Client: The target is an integrase SAM-like N-terminal domain-containing protein from Acidobacteriota: MARTIFQTKTSSINRATKAVAATDVSAYCPDLDTWPRSWMGLEKDLPAGEQLLACFRPFIEHLASSTLSRKTIRRHVDNLWMLGGEIIRGLHYDPSLRKMPADRLLRNVIHEDGGPLVHNGSEEQQRSFDSTCRKFHRFLTQSQR

The starting minibinder has 68 residues: SKVDYLISFLKDKPEILAKIHGFNKEELYKFVEQKLKHLAPIFFLTDEEVSFIMKEMEKSIEKLFEQQ

The two are predicted to dock like this:
């Protein structure tokens, strides 16, 4: 489905802008399958990136099916992209991490209090980012998956 | 904003690639162009936002090589 449809189709009662098809991930994450290539610095980053995307996908589906506003879901999705970027960035400083399973990489960096420091991020960006990381950590620890 | 996030993310990449992996200036320009091709549809970037990010990254790359 087109990810922009509710930005242009405000016709009468606007609760519909929150109700973009709740399980349609593509409405919030266009080109989700390209995230590993968007993160990579070198081709050898791709396996880790693809494994991270596999970890992110159930959580993105969870967000898309929630009652959160479209704006809030987009903010969380943007922050998830940033989280993957920070993890892949870390592989260049500690190459031994390339052998670690992505779910363990993820669990090493997100906590009930937030996520990693975002390189060059403002305090406001960091607070927003940490909010997403807390939600993701809660999802991973409380999920029946 | 999305633009601020992306500049923050991209700002250290040329430095890492140059210093750790030996990329030259032309390889860094190409790297940034390729990243922006991926990022634009992911973040719904306008042509103006892409151009602005590219200009900021060009300044950063030139700075890396001016000091050598």
């Amino acid at each position: 489905m087109a990810r922009t449809i509710f930005q242009t189709k405000t016709s009468s009662i606007n609760r519909a802008t929150k109700a973009v098809a709740a399980t349609d991930v593509s409405a919030y994450c266009p080109d989700l399958d390209t995230w590993p290539r968007s993160w990579m610095g070198l081709e050898k980053d791709l396996p880790a990136g693809e494994q991270l995307l596999a970890c992110f996908r159930p959580f993105i589906e969870h967000l898309a099916s929630s009652t959160l506003s479209r704006k809030t879901i987009r903010r969380h999705v943007d922050n998830l992209w940033m989280l993957g970027g920070e993890i892949i960035r870390g592989l260049h400083y500690d190459p031994s991490l390339r052998k670690m399973p992505a779910d363990r990489l993820l669990r090493n960096v997100i906590h009930e209090d937030g996520g990693p420091l975002v390189h060059n991020g403002s305090e406001e960006q960091q607070r927003s980012f940490d909010s997403t990381c807390r939600k993701f950590h809660r999802f991973l620890t409380q999920s029946q998956r | 904003s999305k633009v601020d996030y992306l500049i923050s993310f991209l700002k250290d990449k040329p430095e890492i690639l140059a210093k750790i992996h030996g990329f030259n200036k032309e390889e860094l320009y190409k790297f940034v162009e390729q990243k922006l091709k991926h990022l634009a549809p992911i973040f719904f970037l306008t042509d103006e936002e892409v151009s602005f990010i590219m200009k900021e990254m060009e300044k950063s790359i030139e700075k890396l090589f001016e000091q050598q």

Where do they meet?

Consultant: The binder's first two helices cover a largely helical site. It includes the target's aromatic W35, W81, H92 and Y93, its charged D31, R74, D78 and R89, and a loop carrying G41 and L42. Every structure and binding effect here is computed rather than measured.

Client: What about mutating the binder with F9E, I20V and F43Y? F9, in helix 1, rests on the target's W81 and G85, I20 grazes H92 and Y93, and F43, in helix 2, lies against D78 and W81.

Consultant: This variant is predicted to be severely damaging, with no reliable placement on the target. Burying a charge beside W81 is a plausible cause, though the three mutations cannot be separated.

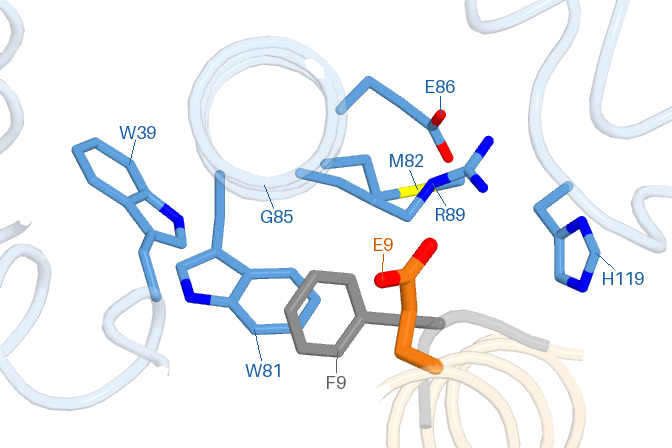
Binder mutation F9E near the target's W81, G85 and R89, with the old side chain gray, the new one orange and target residues blue. Only one of the repeated predictions is pictured each time, with dashes for its possible hydrogen bonds; some don't hold up in repeat predictions, and the text doesn't count them.

Client: And F9E with I42V? I42, in helix 2, touches the target's W35, and its backbone hydrogen-bonds to R74.

Consultant: Predicted binding is again far weaker, and the pose uncertain. The shared F9E suggests that position 9 needs a nonpolar group, although I42V could contribute.

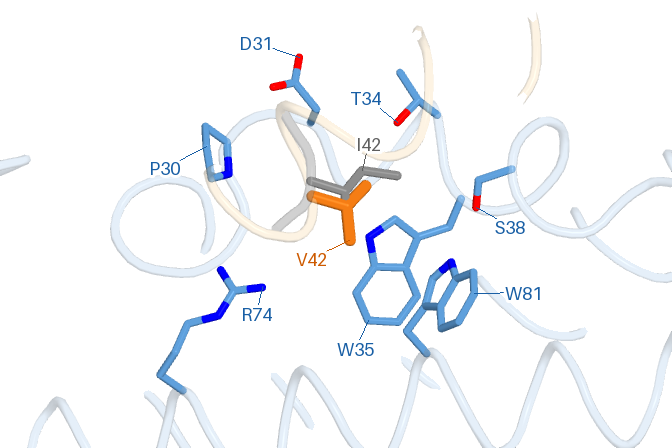
I42V beside the target's W35, R74 and W81.

Client: I16, in helix 1, contacts the target's H92 and Y93. What does I16F do?

Consultant: It is predicted to be advantageous and becomes the best design so far. F16 touches H92 but not Y93, so the gain may reflect how well a flat ring fits against histidine.

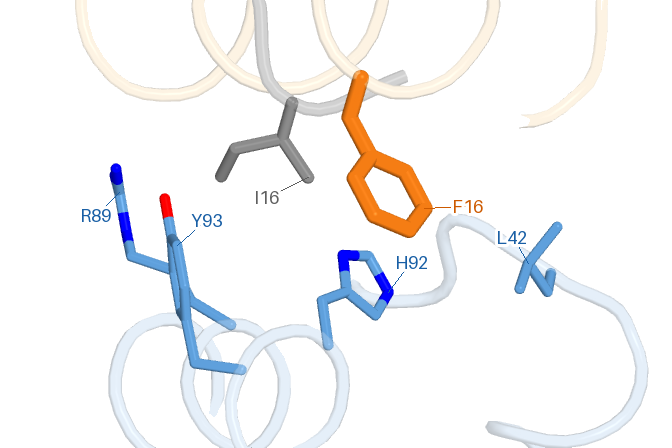
I16F among the target's L42, H92 and Y93.

Client: Suppose we add L17A, F31A and F44N. L17 brushes the target's G41 and L42, F31 in helix 2 covers G41, and F44, in the following loop, meets P30 and R74.

Consultant: The variant is predicted to bind much more weakly. Neither alanine holds a target contact, and N44 only skims R74. Removing three hydrophobic side chains probably costs packing at the interface and perhaps within the binder.

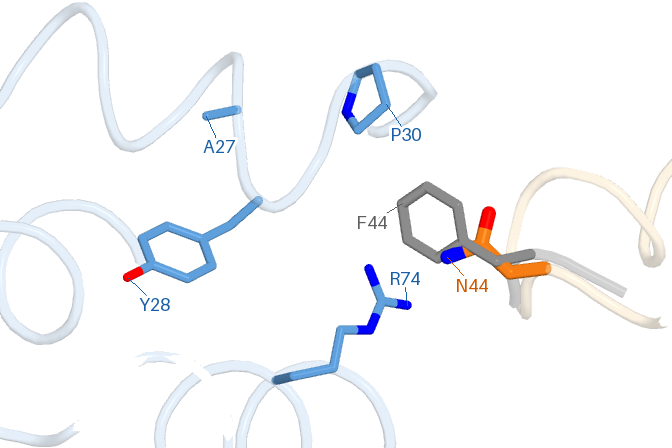
F44N near the target's P30 and R74.

Client: How about F9W with I20E? F9 sits on the target's W81 and G85, while I20 now has no consistent contact.

Consultant: Tighter binding is predicted, making this the best design so far. W9 reaches W39, W81, G85 and R89, hydrogen-bonding to G85's backbone and, through its own backbone, to R89. The binder's S8 also bonds to H119's backbone. Glycine leaves room for a large ring, and tryptophan adds an NH donor. E20 stays off the target, so W9 is the likelier contributor, though it is not isolated.

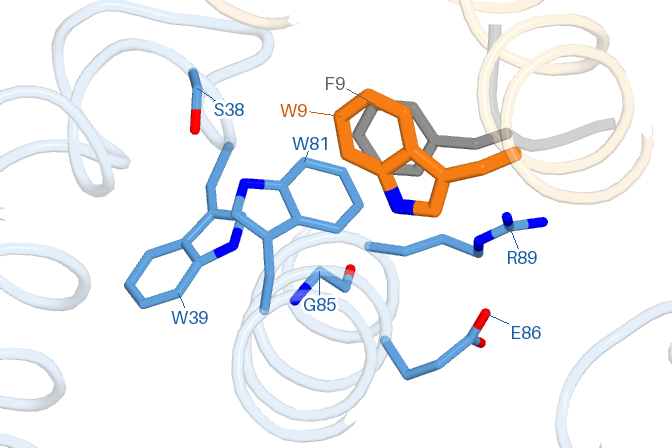
F9W among the target's W39, W81, G85 and R89.

Client: From there, what about W9V and L17M? W9 has that network around the target's G85, and L17 lightly touches G41 and L42.

Consultant: The pair is predicted to be highly damaging. M17 settles against G41 and L42, but V9 scarcely reaches W81, and the binder's S8 and D12 lose hydrogen bonds to N120 and Y93. Position 9 apparently needs size as well as hydrophobicity.

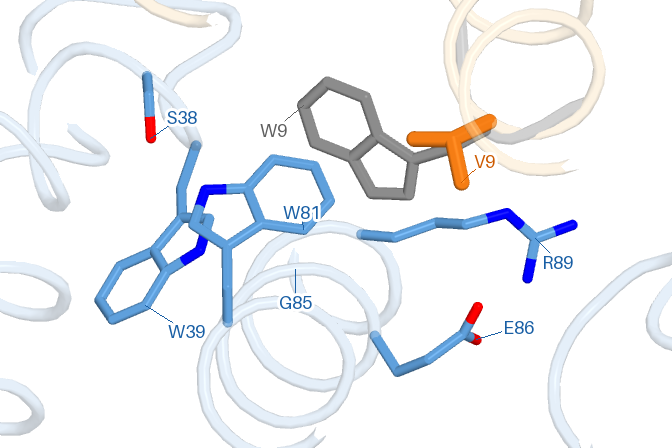
W9V near the target's W39, W81 and G85.

Client: D12, in helix 1, forms a salt bridge with the target's R89 and a hydrogen bond with Y93. How does D12H fare?

Consultant: It is predicted to bind more weakly. H12 touches both and keeps the Y93 bond, but the salt bridge goes, as do S8's bonds to H119 and N120. A mostly neutral histidine is probably a poorer partner for arginine.

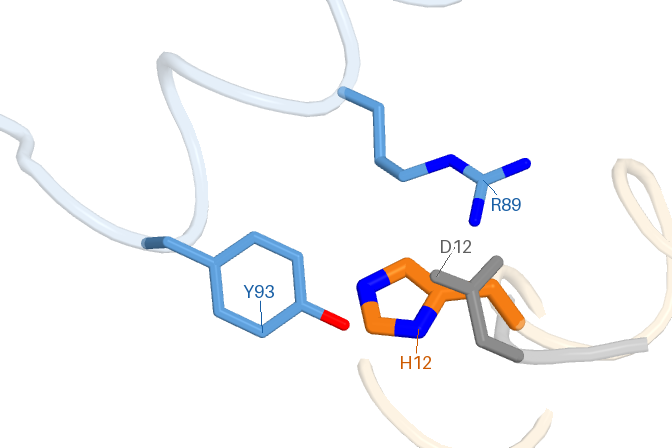
D12H beside the target's R89 and Y93.

Client: Consider K2L, H38F and I42R. K2 has no stable contact. H38, in helix 2, lies on the target's R37 and S38, and I42 meets W35 and W81, with its backbone bond to R74.

Consultant: Together they are predicted to be advantageous, giving a new best design so far. R42 gives up W35 and R74 but keeps W81 and forms salt bridges with D31 and D78. F38 adds T34 to its contacts, while L2 just reaches Q125. A positive charge between two aspartates is an appealing explanation, but the credit belongs to the group.

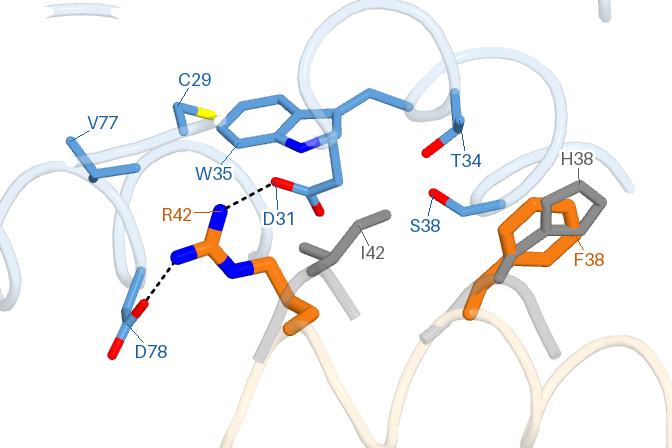
I42R and H38F with the target's D31, T34, S38 and D78.

Client: What does D12H do in this new background, where D12 still pairs with the target's R89 and Y93?

Consultant: The prediction is again weaker binding. H12 hydrogen-bonds to H92 and Y93, and the binder's K13 to W39's backbone, but the salt bridge and W9's contact with R89 disappear. The added bonds apparently do not make up for that.

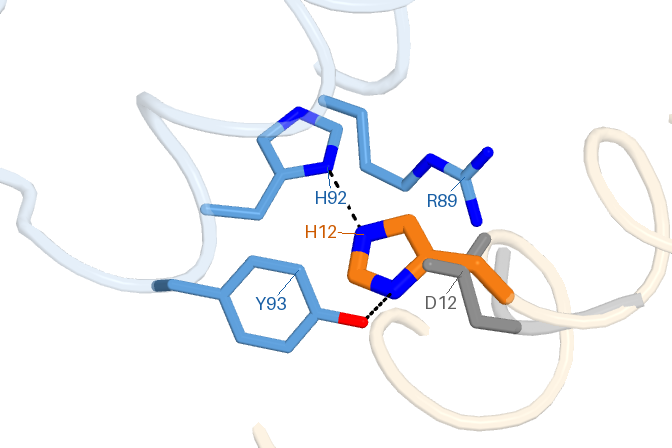
D12H with the target's R89, H92 and Y93.

Client: And D12L, replacing that same partner of R89 and Y93?

Consultant: It is predicted to be damaging. L12 leans on R89, but its hydrocarbon side chain can form neither the salt bridge nor the Y93 bond, which likely explains the loss.

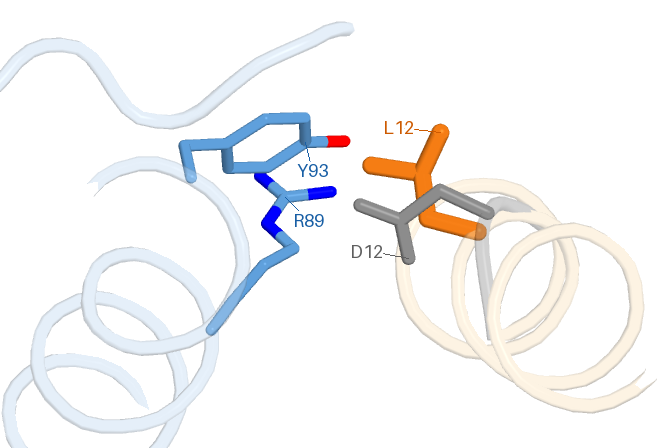
D12L next to the target's R89 and Y93.

Client: What if D12E lengthens the acid facing R89 and Y93?

Consultant: It is predicted to bind far more weakly, even though E12 keeps both interactions. The binder's Y5 loses contact with E86, and W9 with R89. The extra carbon may disturb nearby packing, but the contacts do not explain so large a drop.

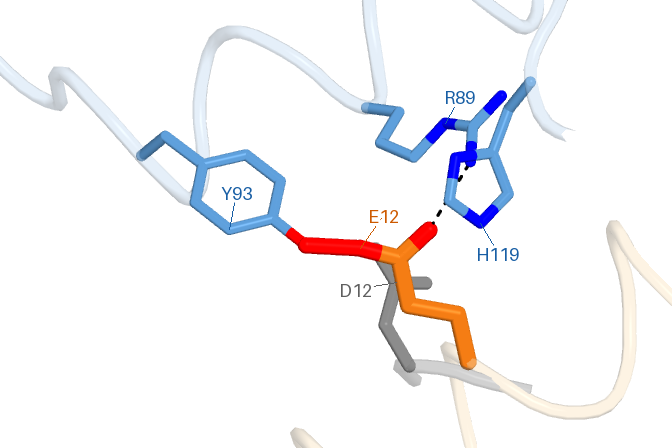
D12E near the target's R89, Y93 and H119.

Client: What about D12H with L39M? D12 holds the target's R89 and Y93, and L39, in helix 2, rests against W81.

Consultant: The predicted damage is large. H12 again trades the salt bridge for a bond to H92, M39 still touches W81, and the binder's K35 loses a bond to S38's backbone. Since this fares worse than D12H alone, flexible methionine may fit W81 less well than leucine.

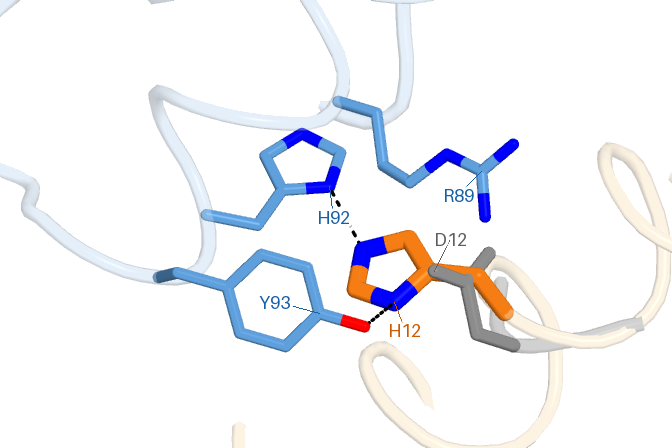
D12H alongside the target's R89, H92 and Y93.

Client: And D12H with L17M? Besides D12's links to R89 and Y93, that involves L17's contact with the target's L42.

Consultant: This variant is predicted to bind more weakly. H12 bonds to H92 and Y93, while M17 leaves L42 and only grazes G41. The result resembles D12H alone, so the missing salt bridge may account for it.

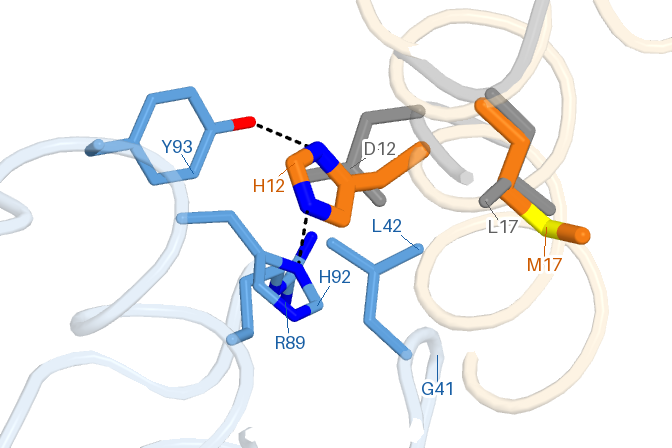
D12H and L17M with the target's G41, L42, R89, H92 and Y93.

Client: Take D12H, F16V and F31H. D12 engages the target's R89 and Y93, F16 now spans L42 and H92, and F31 covers G41.

Consultant: The combination is predicted to be damaging. H12 keeps the Y93 bond without the salt bridge, V16 reaches H92 but not L42, and H31 stays on G41. Lost charge pairing and reduced packing could both contribute.

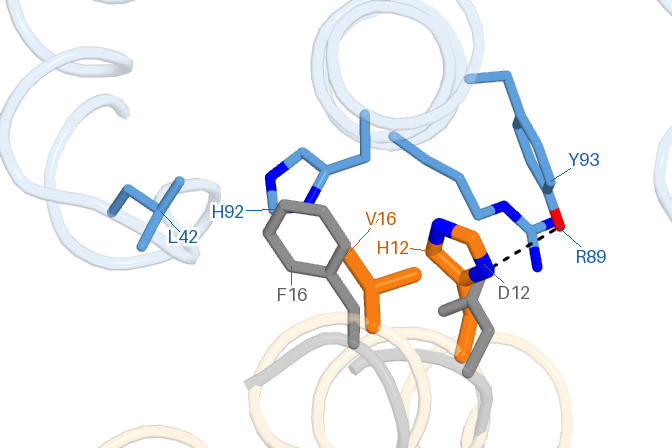
D12H and F16V near the target's L42, R89, H92 and Y93.

Client: What about just F16V and F31H, changing the rings against L42, H92 and G41?

Consultant: Predicted binding is weaker here too. H31 preserves the G41 contact, whereas V16 again misses L42. Valine seems too short, in keeping with the earlier gain from I16F, although F31H may share the cost.

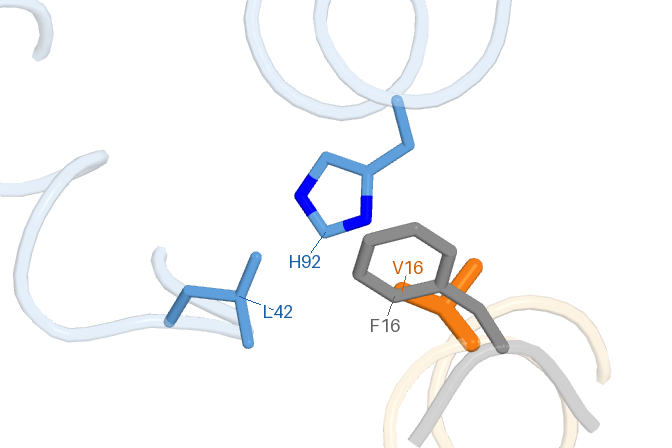
F16V by the target's L42 and H92.

Client: How do L17M and S60A fare? L17 touches the target's L42, and S60, in helix 3, has no lasting contact.

Consultant: They are predicted to be tolerated, with essentially no change, so the best design so far stands. M17 brushes G41 and L42, and A60 remains off the interface. This suggests that W9V drove the earlier loss when paired with L17M.

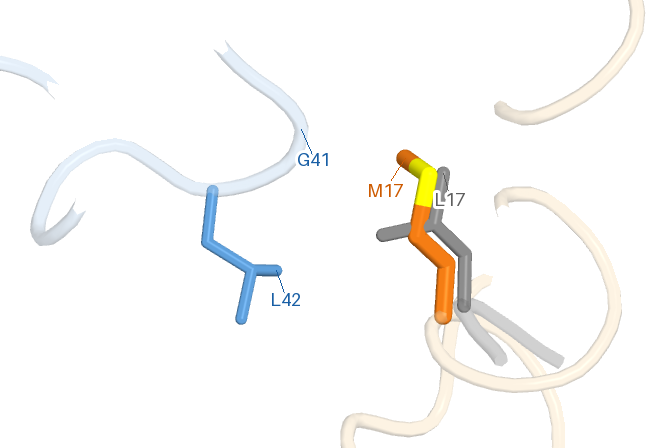
L17M near the target's G41 and L42.

Client: And S8D, D12H and F31H? S8, in helix 1, touches the target's N120 and bonds through its backbone to R89. D12 pairs with R89 and Y93, and F31 lies over G41.

Consultant: This variant is predicted to be tolerated, about level with the best design so far, which it does not replace. D8 takes over the salt bridge to R89, H12 bonds to H92 and Y93, and H31 stays on G41. An acid one helical turn away may offset the cost of D12H, though S8D is not isolated.

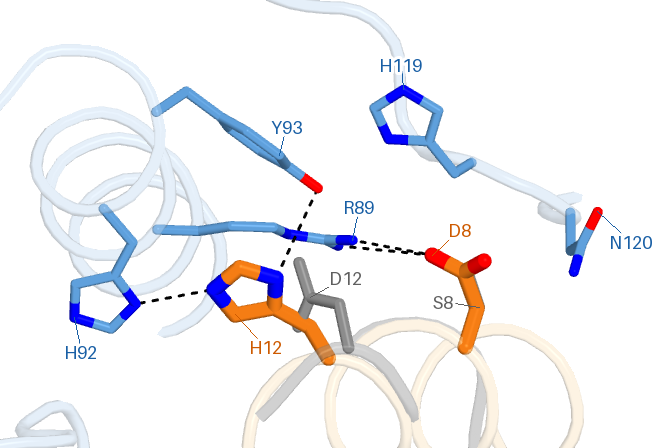
D12H and S8D with the target's R89, H92, Y93 and N120.

Client: Which design comes out best overall?

Consultant: The one carrying K2L, F9W, I16F, I20E, H38F and I42R. It has a confidently modelled interface and is predicted to bind far more tightly than the start. Its sequence is: SLVDYLISWLKDKPEFLAKEHGFNKEELYKFVEQKLKFLAPRFFLTDEEVSFIMKEMEKSIEKLFEQQ

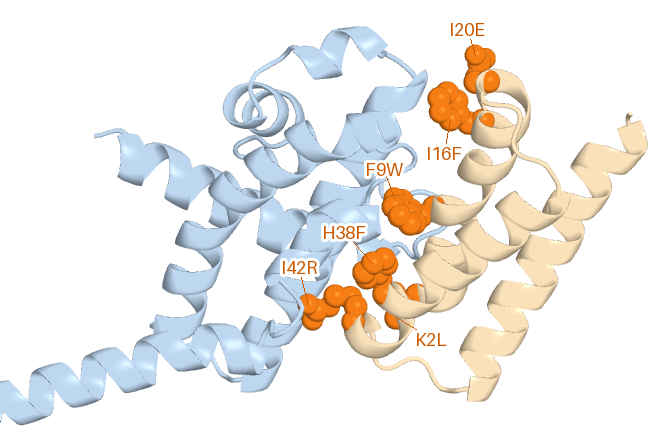
The final complex, with the target pale blue, the binder pale orange and side chains that differ from the start as orange spheres.

Client: What does this target want from a binder?

Consultant: In helix 1, the predictions favor tryptophan at position 9, over the target's G85 and W81, and phenylalanine at 16, against L42 and H92. They favor aspartate at 12 for R89 and Y93, with aspartate at 8 a possible alternative partner for R89.

In helix 2, they favor arginine at 42 between the target's D31 and D78, together with phenylalanine at 38 over T34, R37 and S38. The binder's L39 and F43 flank W81, and K35 bonds to the target's backbone. Position 17 appears to accept methionine, and 31 may accept histidine.

They argue against a small or acidic side chain at 9, valine at 16, methionine at 39, and stripping the hydrophobic groups from 17, 31 and 44 together. They also discourage removing R89's acidic partner without a replacement, or lengthening D12 to glutamate, even though its charge stays the same.